Shaping a minibinder against a LytTR-type domain protein

The target is an HTH LytTR-type domain-containing protein from Emticicia agri, possibly just one domain of it.

Target sequence: MSRKITQLAYLKTLYKSKNLYDANHIFYTMKTLYVTKKVQVLIDNIRYLQADINYTTIFTCQKENIISTTTIKRLNDKLDSDNFIRINKKIIINRVFIRNYSFDNNKIILDNGEIFSLSRRKNRALRDILEIH

Starting binder, 72 residues: NEEDEEIESFIIEFSDWSVKELKKLRKSGKKSKKEIKKLVEQFREGYKNLNRMFGNEVSDKEADKIFSKVFQ

Predicted structure:
């Protein structure tokens, strides 16, 4: 079942009551992140963040990625989520999007086929978190 | 495709239902005009977040066009 259909099914269960105040509560479960001064992204749509010299790129499961002048550290502090794992100085991954993790190969493969390598030290440090599933 | 059509159908159903219920609440007189305006603003922002969940950005103008109907 695709992520979009899973999200829709969840929203439909919240909507069943057809109560205005329950409907308004649905919107409080949608957590967002200010990526730029005027742009918000739903946290659940973020695949990973990548730090560059002067900016941070937010890679989403949507068609467009978002560029922010905010540091990756400051963005990570705002995420306040156990799902976001920093694998090196440049990359923070949302574990929800991990398709496969290979401890023996020091590799993380995302749902879209993108591959990230871990240092031996980080691989050992993160093994327990990454092997869940 | 079928997934996108199902999502669009739900979003339309939800917004139509929301406008109708808010209009009923306004006409009931149980809430002040100020309270109705606050609820309408909340639902308008929620509608934008709902579309955002599925990768769609809705303009303020489009959202206002939908939820201004509460006051018609």
């Amino acid at each position: 079942m695709s992520r979009k259909i899973t999200q829709l099914a969840y929203l439909k269960t919240l909507y069943k009551s057809k109560n205005l105040y329950d409907a308004n509560h649905i919107f409080y479960t949608m957590k967002t992140l200010y990526v730029t001064k005027k742009v918000q992204v739903l946290i659940d749509n973020i695949r990973y963040l990548q730090a560059d010299i002067n900016y941070t790129t937010i890679f989403t499961c949507q068609k467009e990625n978002i560029i922010s002048t905010t540091t990756i550290k400051r963005l990570n502090d705002k995420l306040d989520s156990d799902n976001f794992i920093r694998i090196n100085k440049k990359i923070i991954i949302n574990r929800v999007f991990i398709r496969n993790y290979s401890f023996d190969n020091n590799k993380i493969i995302l749902d879209n086929g993108e591959i990230f390598s871990l240092s031996r030290r980080k691989n050992r440090a993160l093994r327990d978190i990454l092997e869940i599933h | 495709n079928e997934e996108d059509e199902e999502i669009e159908s739900f979003i339309i159903e939800f917004s139509d239902w929301s406008v109708k219920e808010l209009k009923k609440l306004r006409k009931s007189g149980k809430k002040s005009k100020k309270e109705i305006k606050k609820l309408v603003e909340q639902f308008r922002e929620g509608y934008k977040n709902l579309n955002r969940m599925f990768g769609n950005e809705v303009s303020d103008k489009e959202a206002d066009k939908i939820f201004s109907k509460v006051f018609q």

The site is mostly helical, running through target residues such as K4, L8, Y15, L20 and F27, with strand residues such as Q40 and L42 alongside. The binder meets it with two helices. Every structure and outcome here is computed, with the predicted interface judged in place of a measurement. Each round alters the current lead, meaning the best design so far. Swapped residues are always the binder's.

Problem. In the first helix, D4 grazes target K4, and E13 grazes Y15 and K18. Suppose we swap in D4→M and E13→R. Is that an upgrade?

Solution. No, a predicted downgrade, with no reliable pose. Removing acids near target lysines may cost electrostatic attraction.

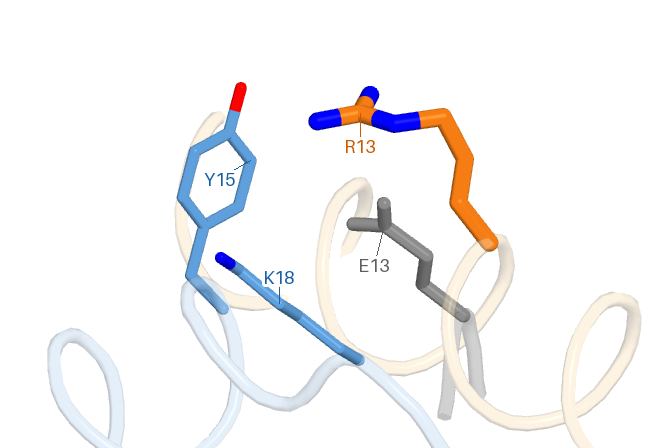
E13→R beside target Y15 and K18, with the old side chain gray, the new one orange and target residues blue. Only one of the repeated predictions is pictured each time, with dashes for its possible hydrogen bonds; the text goes by what most predictions agree on, which may be fewer bonds.

Problem. In the second helix, Y47 brushes target F27 and L50 rests on M30. Imagine a version with Y47→D and L50→F. How does its affinity compare?

Solution. Predicted affinity is lower, and the placement is uncertain. A charge and a rigid ring may each fit this greasy patch poorly.

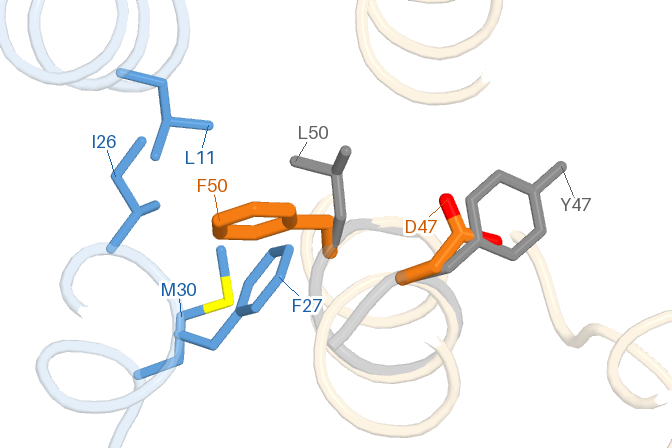
L50→F and Y47→D, overlaid on the earlier pose, with target L11, I26, F27 and M30.

Problem. E6, in the first helix, lies on target L8 and forms a salt bridge with K12. N49, in the second, skims M30, T32 and L42. Do E6→D and N49→A weaken the hold?

Solution. Yes, the predicted hold is much weaker, with no dependable pose. The shorter aspartate may struggle to reach target K12, though alanine could share the blame.

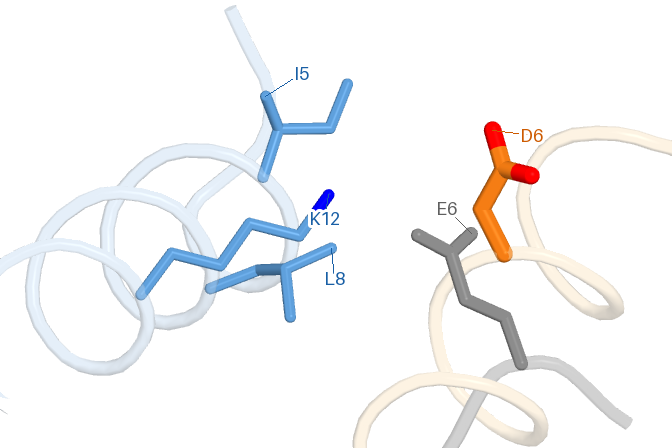
E6→D with target I5, L8 and K12.

Problem. D4 grazes target K4, while F14, midway along the first helix, sits against Y15, A23 and F27. Do D4→E and F14→I improve binding?

Solution. No, predicted binding is far worse, and no pose is convincing. Since D4→E keeps its charge, the lost aromatic ring is the likelier cause.

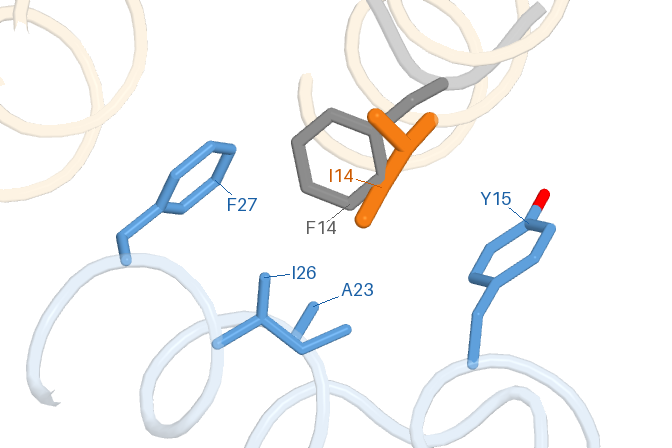
F14→I with target Y15, A23, I26 and F27.

Problem. L22 in the first helix touches target L20. F54, ending the second, nestles against K4, Q7, L8 and L11. Would L22→F with F54→D be an upgrade?

Solution. No, a large predicted downgrade, without a trustworthy pose. Aspartate probably pays heavily to shed water beside the target's leucines, although L22→F may also hurt.

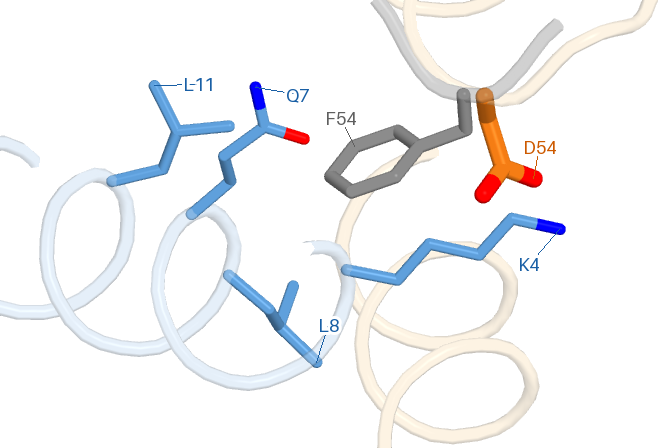
F54→D, overlaid on the earlier pose, with target K4, Q7, L8 and L11.

Problem. In the second helix, F43 covers target L20, A23, N24 and F27, while R52 lies on L42 and makes a backbone hydrogen bond to N45. How does affinity compare after F43→A and R52→L?

Solution. It is predicted to be higher, and this becomes the current lead. A43 only brushes target N24. L52 keeps the old contacts and adds Q40, plausibly suiting the nonpolar strand surface around L42. Binder E13 also gains a hydrogen bond to target Y15, while a few contacts elsewhere lapse. Neither swap can claim the gain alone.

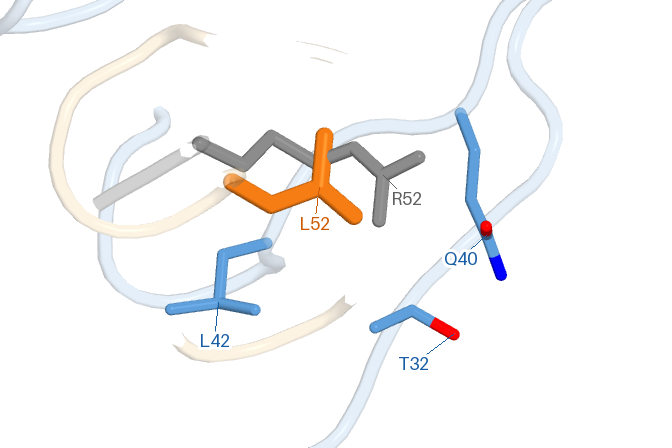
R52→L with target T32, Q40 and L42.

Problem. S18, in the first helix, hydrogen-bonds to target N24. E57, in the loop after the second, skims K38, V39 and Q40. Do S18→W and E57→H loosen the hold?

Solution. No, the modelled hold becomes firmer, and both swaps are carried forward. W18 still bonds to target N24 and adds packing against A23 and F27, which F43 once covered. Tryptophan offers both a broad ring and a hydrogen-bond donor, so it may be filling that vacancy. H57 makes only light contact with target V39 and Q40.

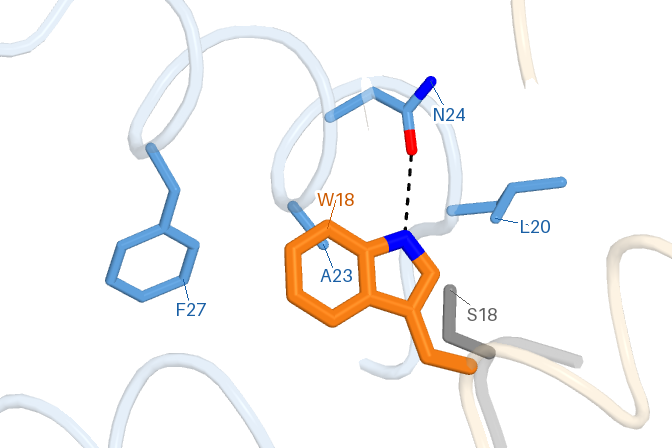
S18→W with target L20, A23, N24 and F27.

Problem. E6 still touches target L8 and pairs with K12, and Q42 in the second helix now leans on Y28. Do E6→Y and Q42→I improve binding?

Solution. No, predicted binding stays about the same, so the lead stands. Y6 lies along target L8 and K12, hydrogen-bonding to the lysine, and I42 touches N24 and Y28. These contacts may offset the lost salt bridge.

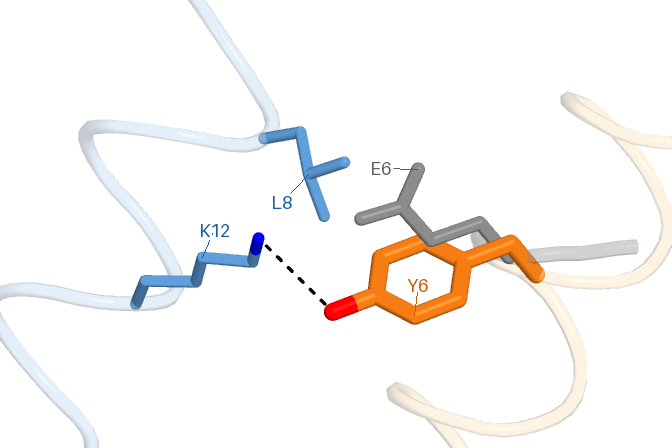
E6→Y with target L8 and K12.

Problem. In the first helix, W17 spreads over target Y15, K18, N19, L20 and A23, and L22 touches L20. Suppose we make W17→H and L22→F. Is that an upgrade?

Solution. No, a steep predicted downgrade, with no reliable placement. Histidine probably cannot cover tryptophan's footprint. But L22→F has now appeared in two poor variants, so it remains a suspect.

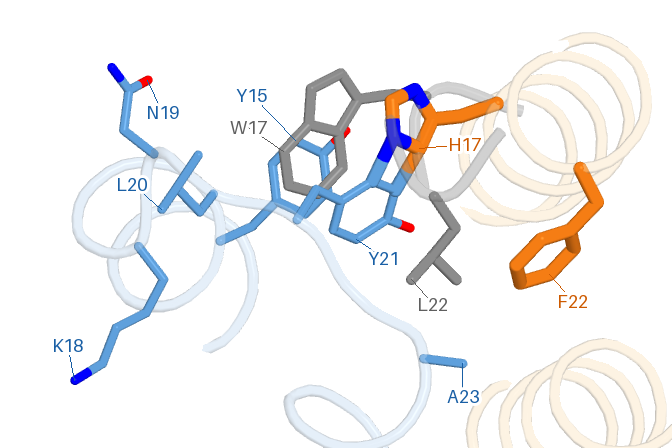
W17→H and L22→F with target Y15, K18, N19, L20, Y21 and A23.

Problem. W18 meets target A23, N24 and F27, while H57 skims V39 and Q40. Imagine the lead with W18→V and H57→Q. How does its affinity compare?

Solution. Predicted affinity is far lower. V18 touches only target L20, whereas Q57 packs against V39 and bonds to the backbone of Q40. Since the loop gains contact, the loss probably lies with valine, which has neither tryptophan's reach nor its donor.

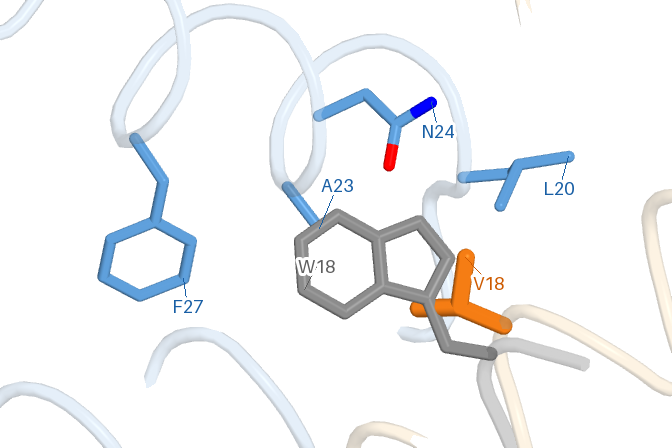
W18→V with target L20, A23, N24 and F27.

Problem. In the second helix, L39 touches target Y21, with a backbone bond to N24. M53 reaches Q7, F27, M30 and L42, with backbone bonds to N45 and Q62. Do L39→M and M53→Q weaken the hold?

Solution. Yes, the predicted hold is reduced. M39 reproduces leucine's contacts. Q53 keeps the backbone bonds but packs only on target L42, suggesting that a polar amide is a poor substitute for methionine in this largely greasy pocket.

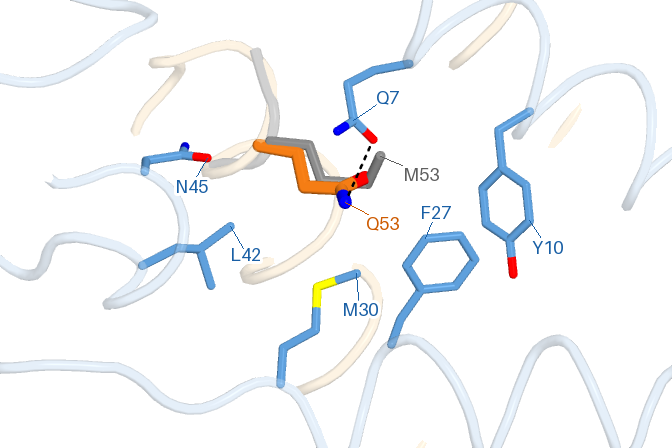
M53→Q with target Q7, Y10, F27, M30, L42 and N45.

Problem. F14 now contacts target L11, L14, Y15, A23 and F27. Further along the first helix, L25 grazes L20 and Y21. Do F14→V and L25→N improve binding?

Solution. No, computed binding is far worse. V14 retains only target Y15, while N25 grazes what leucine did, and new hydrogen bonds elsewhere do not compensate. As with isoleucine earlier, a short branched side chain seems unable to replace this ring.

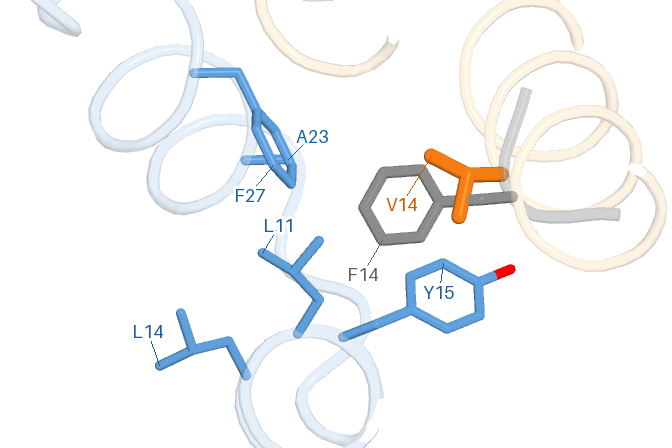
F14→V with target L11, L14, Y15, A23 and F27.

Problem. I12 in the first helix has no lasting contact with the target, and E45 in the second rests on its Y28. Would I12→S with E45→Q be an upgrade?

Solution. Yes, a predicted upgrade, giving a new current lead. S12 stays clear of the target and Q45 still rests on Y28. Elsewhere, binder H57 gains a hydrogen bond to target E64, and binder F14 loses target L14. The swapped residues' own contacts do not explain the gain.

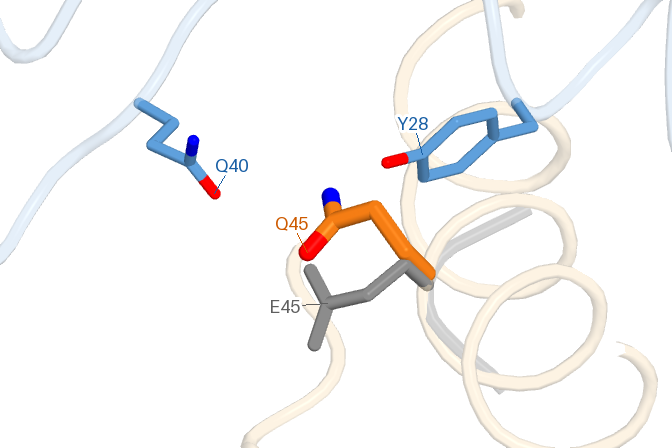
E45→Q with target Y28 and Q40.

Problem. L25 grazes target L20 and Y21, and F54 sits against K4, Q7, L8 and L11. How does a version with L25→M and F54→W compare in affinity?

Solution. Lower, by prediction. Yet M25 packs against target L20, and W54 keeps phenylalanine's partners while adding hydrogen bonds to Q7 and the K4 backbone. The larger ring may disturb its neighbour, since binder M53 loses target F27.

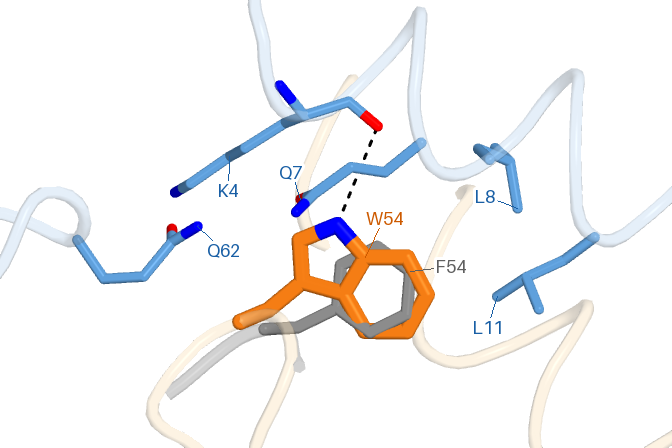
F54→W with target K4, Q7, L8, L11 and Q62.

Problem. A43 brushes target N24, and L50 now lies against L11 and F27. Do A43→F and L50→I weaken the hold?

Solution. Yes, the modelled hold is reduced. I50 keeps leucine's partners, and F43 contacts target L20, Y21 and N24. However, binder W18 loses its hydrogen bond to target N24, hinting that large rings at 18 and 43 compete for space.

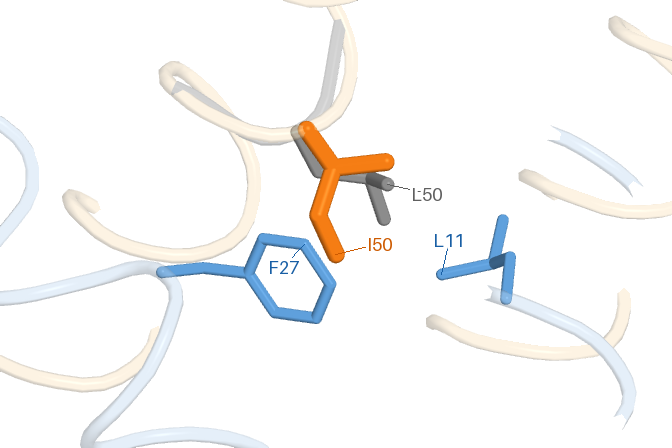
L50→I with target L11 and F27.

Problem. I7 in the first helix touches target K4 and L8, and Q45 rests on Y28. Do I7→V and Q45→E improve binding?

Solution. No, predicted binding is roughly unchanged, and the lead stays. The shorter V7 loses target L8, while E45 keeps Y28. Unless the effects cancel, both positions have some latitude, which cautions against crediting Q45 for the earlier gain.

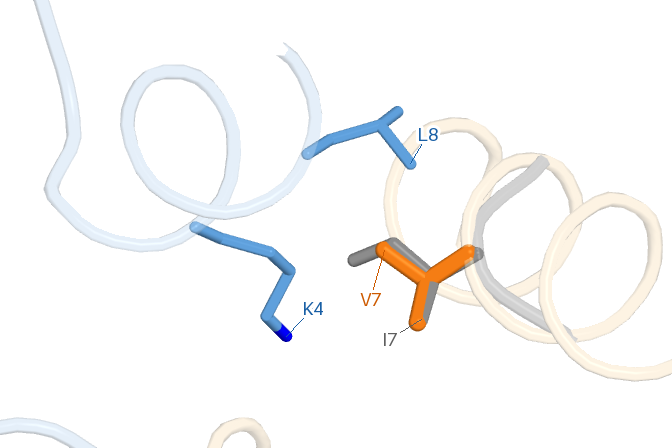
I7→V with target K4 and L8.

Problem. M53 packs among target Q7, F27, M30 and L42, with backbone bonds to N45 and Q62. F54 covers K4, Q7, L8 and L11. Suppose we swap in M53→I and F54→E. Is that an upgrade?

Solution. No, a large predicted downgrade. I53 loses target F27 and the bond to N45, and E54 merely grazes K4 and Q62. Like aspartate before it, glutamate seems ill suited to this leucine-lined spot, despite the nearby lysine.

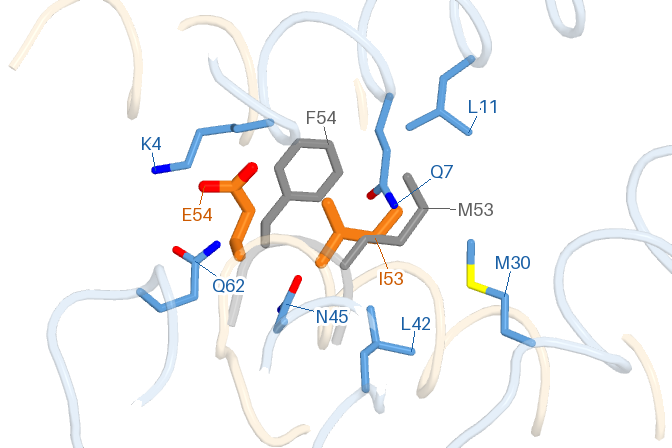
M53→I and F54→E with target K4, Q7, L11, M30, L42, N45 and Q62.

The best design overall carries I12→S, S18→W, F43→A, E45→Q, R52→L and E57→H. It is predicted to bind far better than the starting design, with a confidently modelled interface.

Final binder: NEEDEEIESFISEFSDWWVKELKKLRKSGKKSKKEIKKLVEQARQGYKNLNLMFGNHVSDKEADKIFSKVFQ

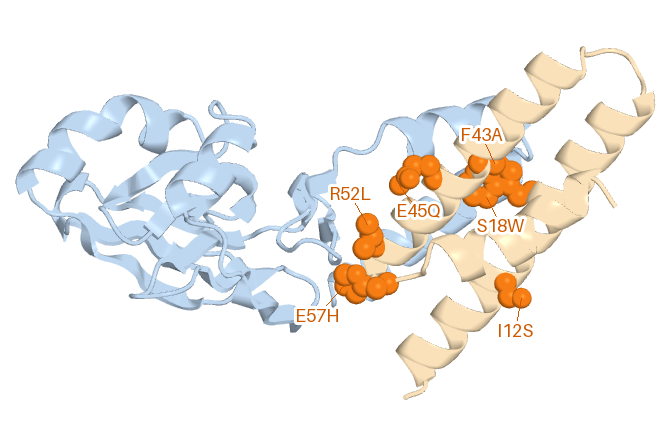
The final complex, with the target pale blue, the binder pale orange and side chains that differ from the start as orange spheres.

So what does this target want? Swaps came in pairs, so the lessons for single positions are inferences. The predictions favor an aromatic face on the binder's first helix: F14 against target L11, Y15 and F27, W17 across Y15 and L20, and W18 over A23 and F27, bonding to N24. Binder F10, never varied, extends that face.

On the second helix they favor a small residue at 43 when W18 is present, leucines at 50 and 52, flexible methionine at 53 and phenylalanine at 54. At the edges, binder E6 pairs with target K12, though tyrosine appears tolerable there, and binder H57 reaches target E64.

The predictions argue against shrinking the rings at binder positions 14, 17 and 18, making 53 polar, putting an acid at 54, and adding bulk that may crowd a well-placed neighbour.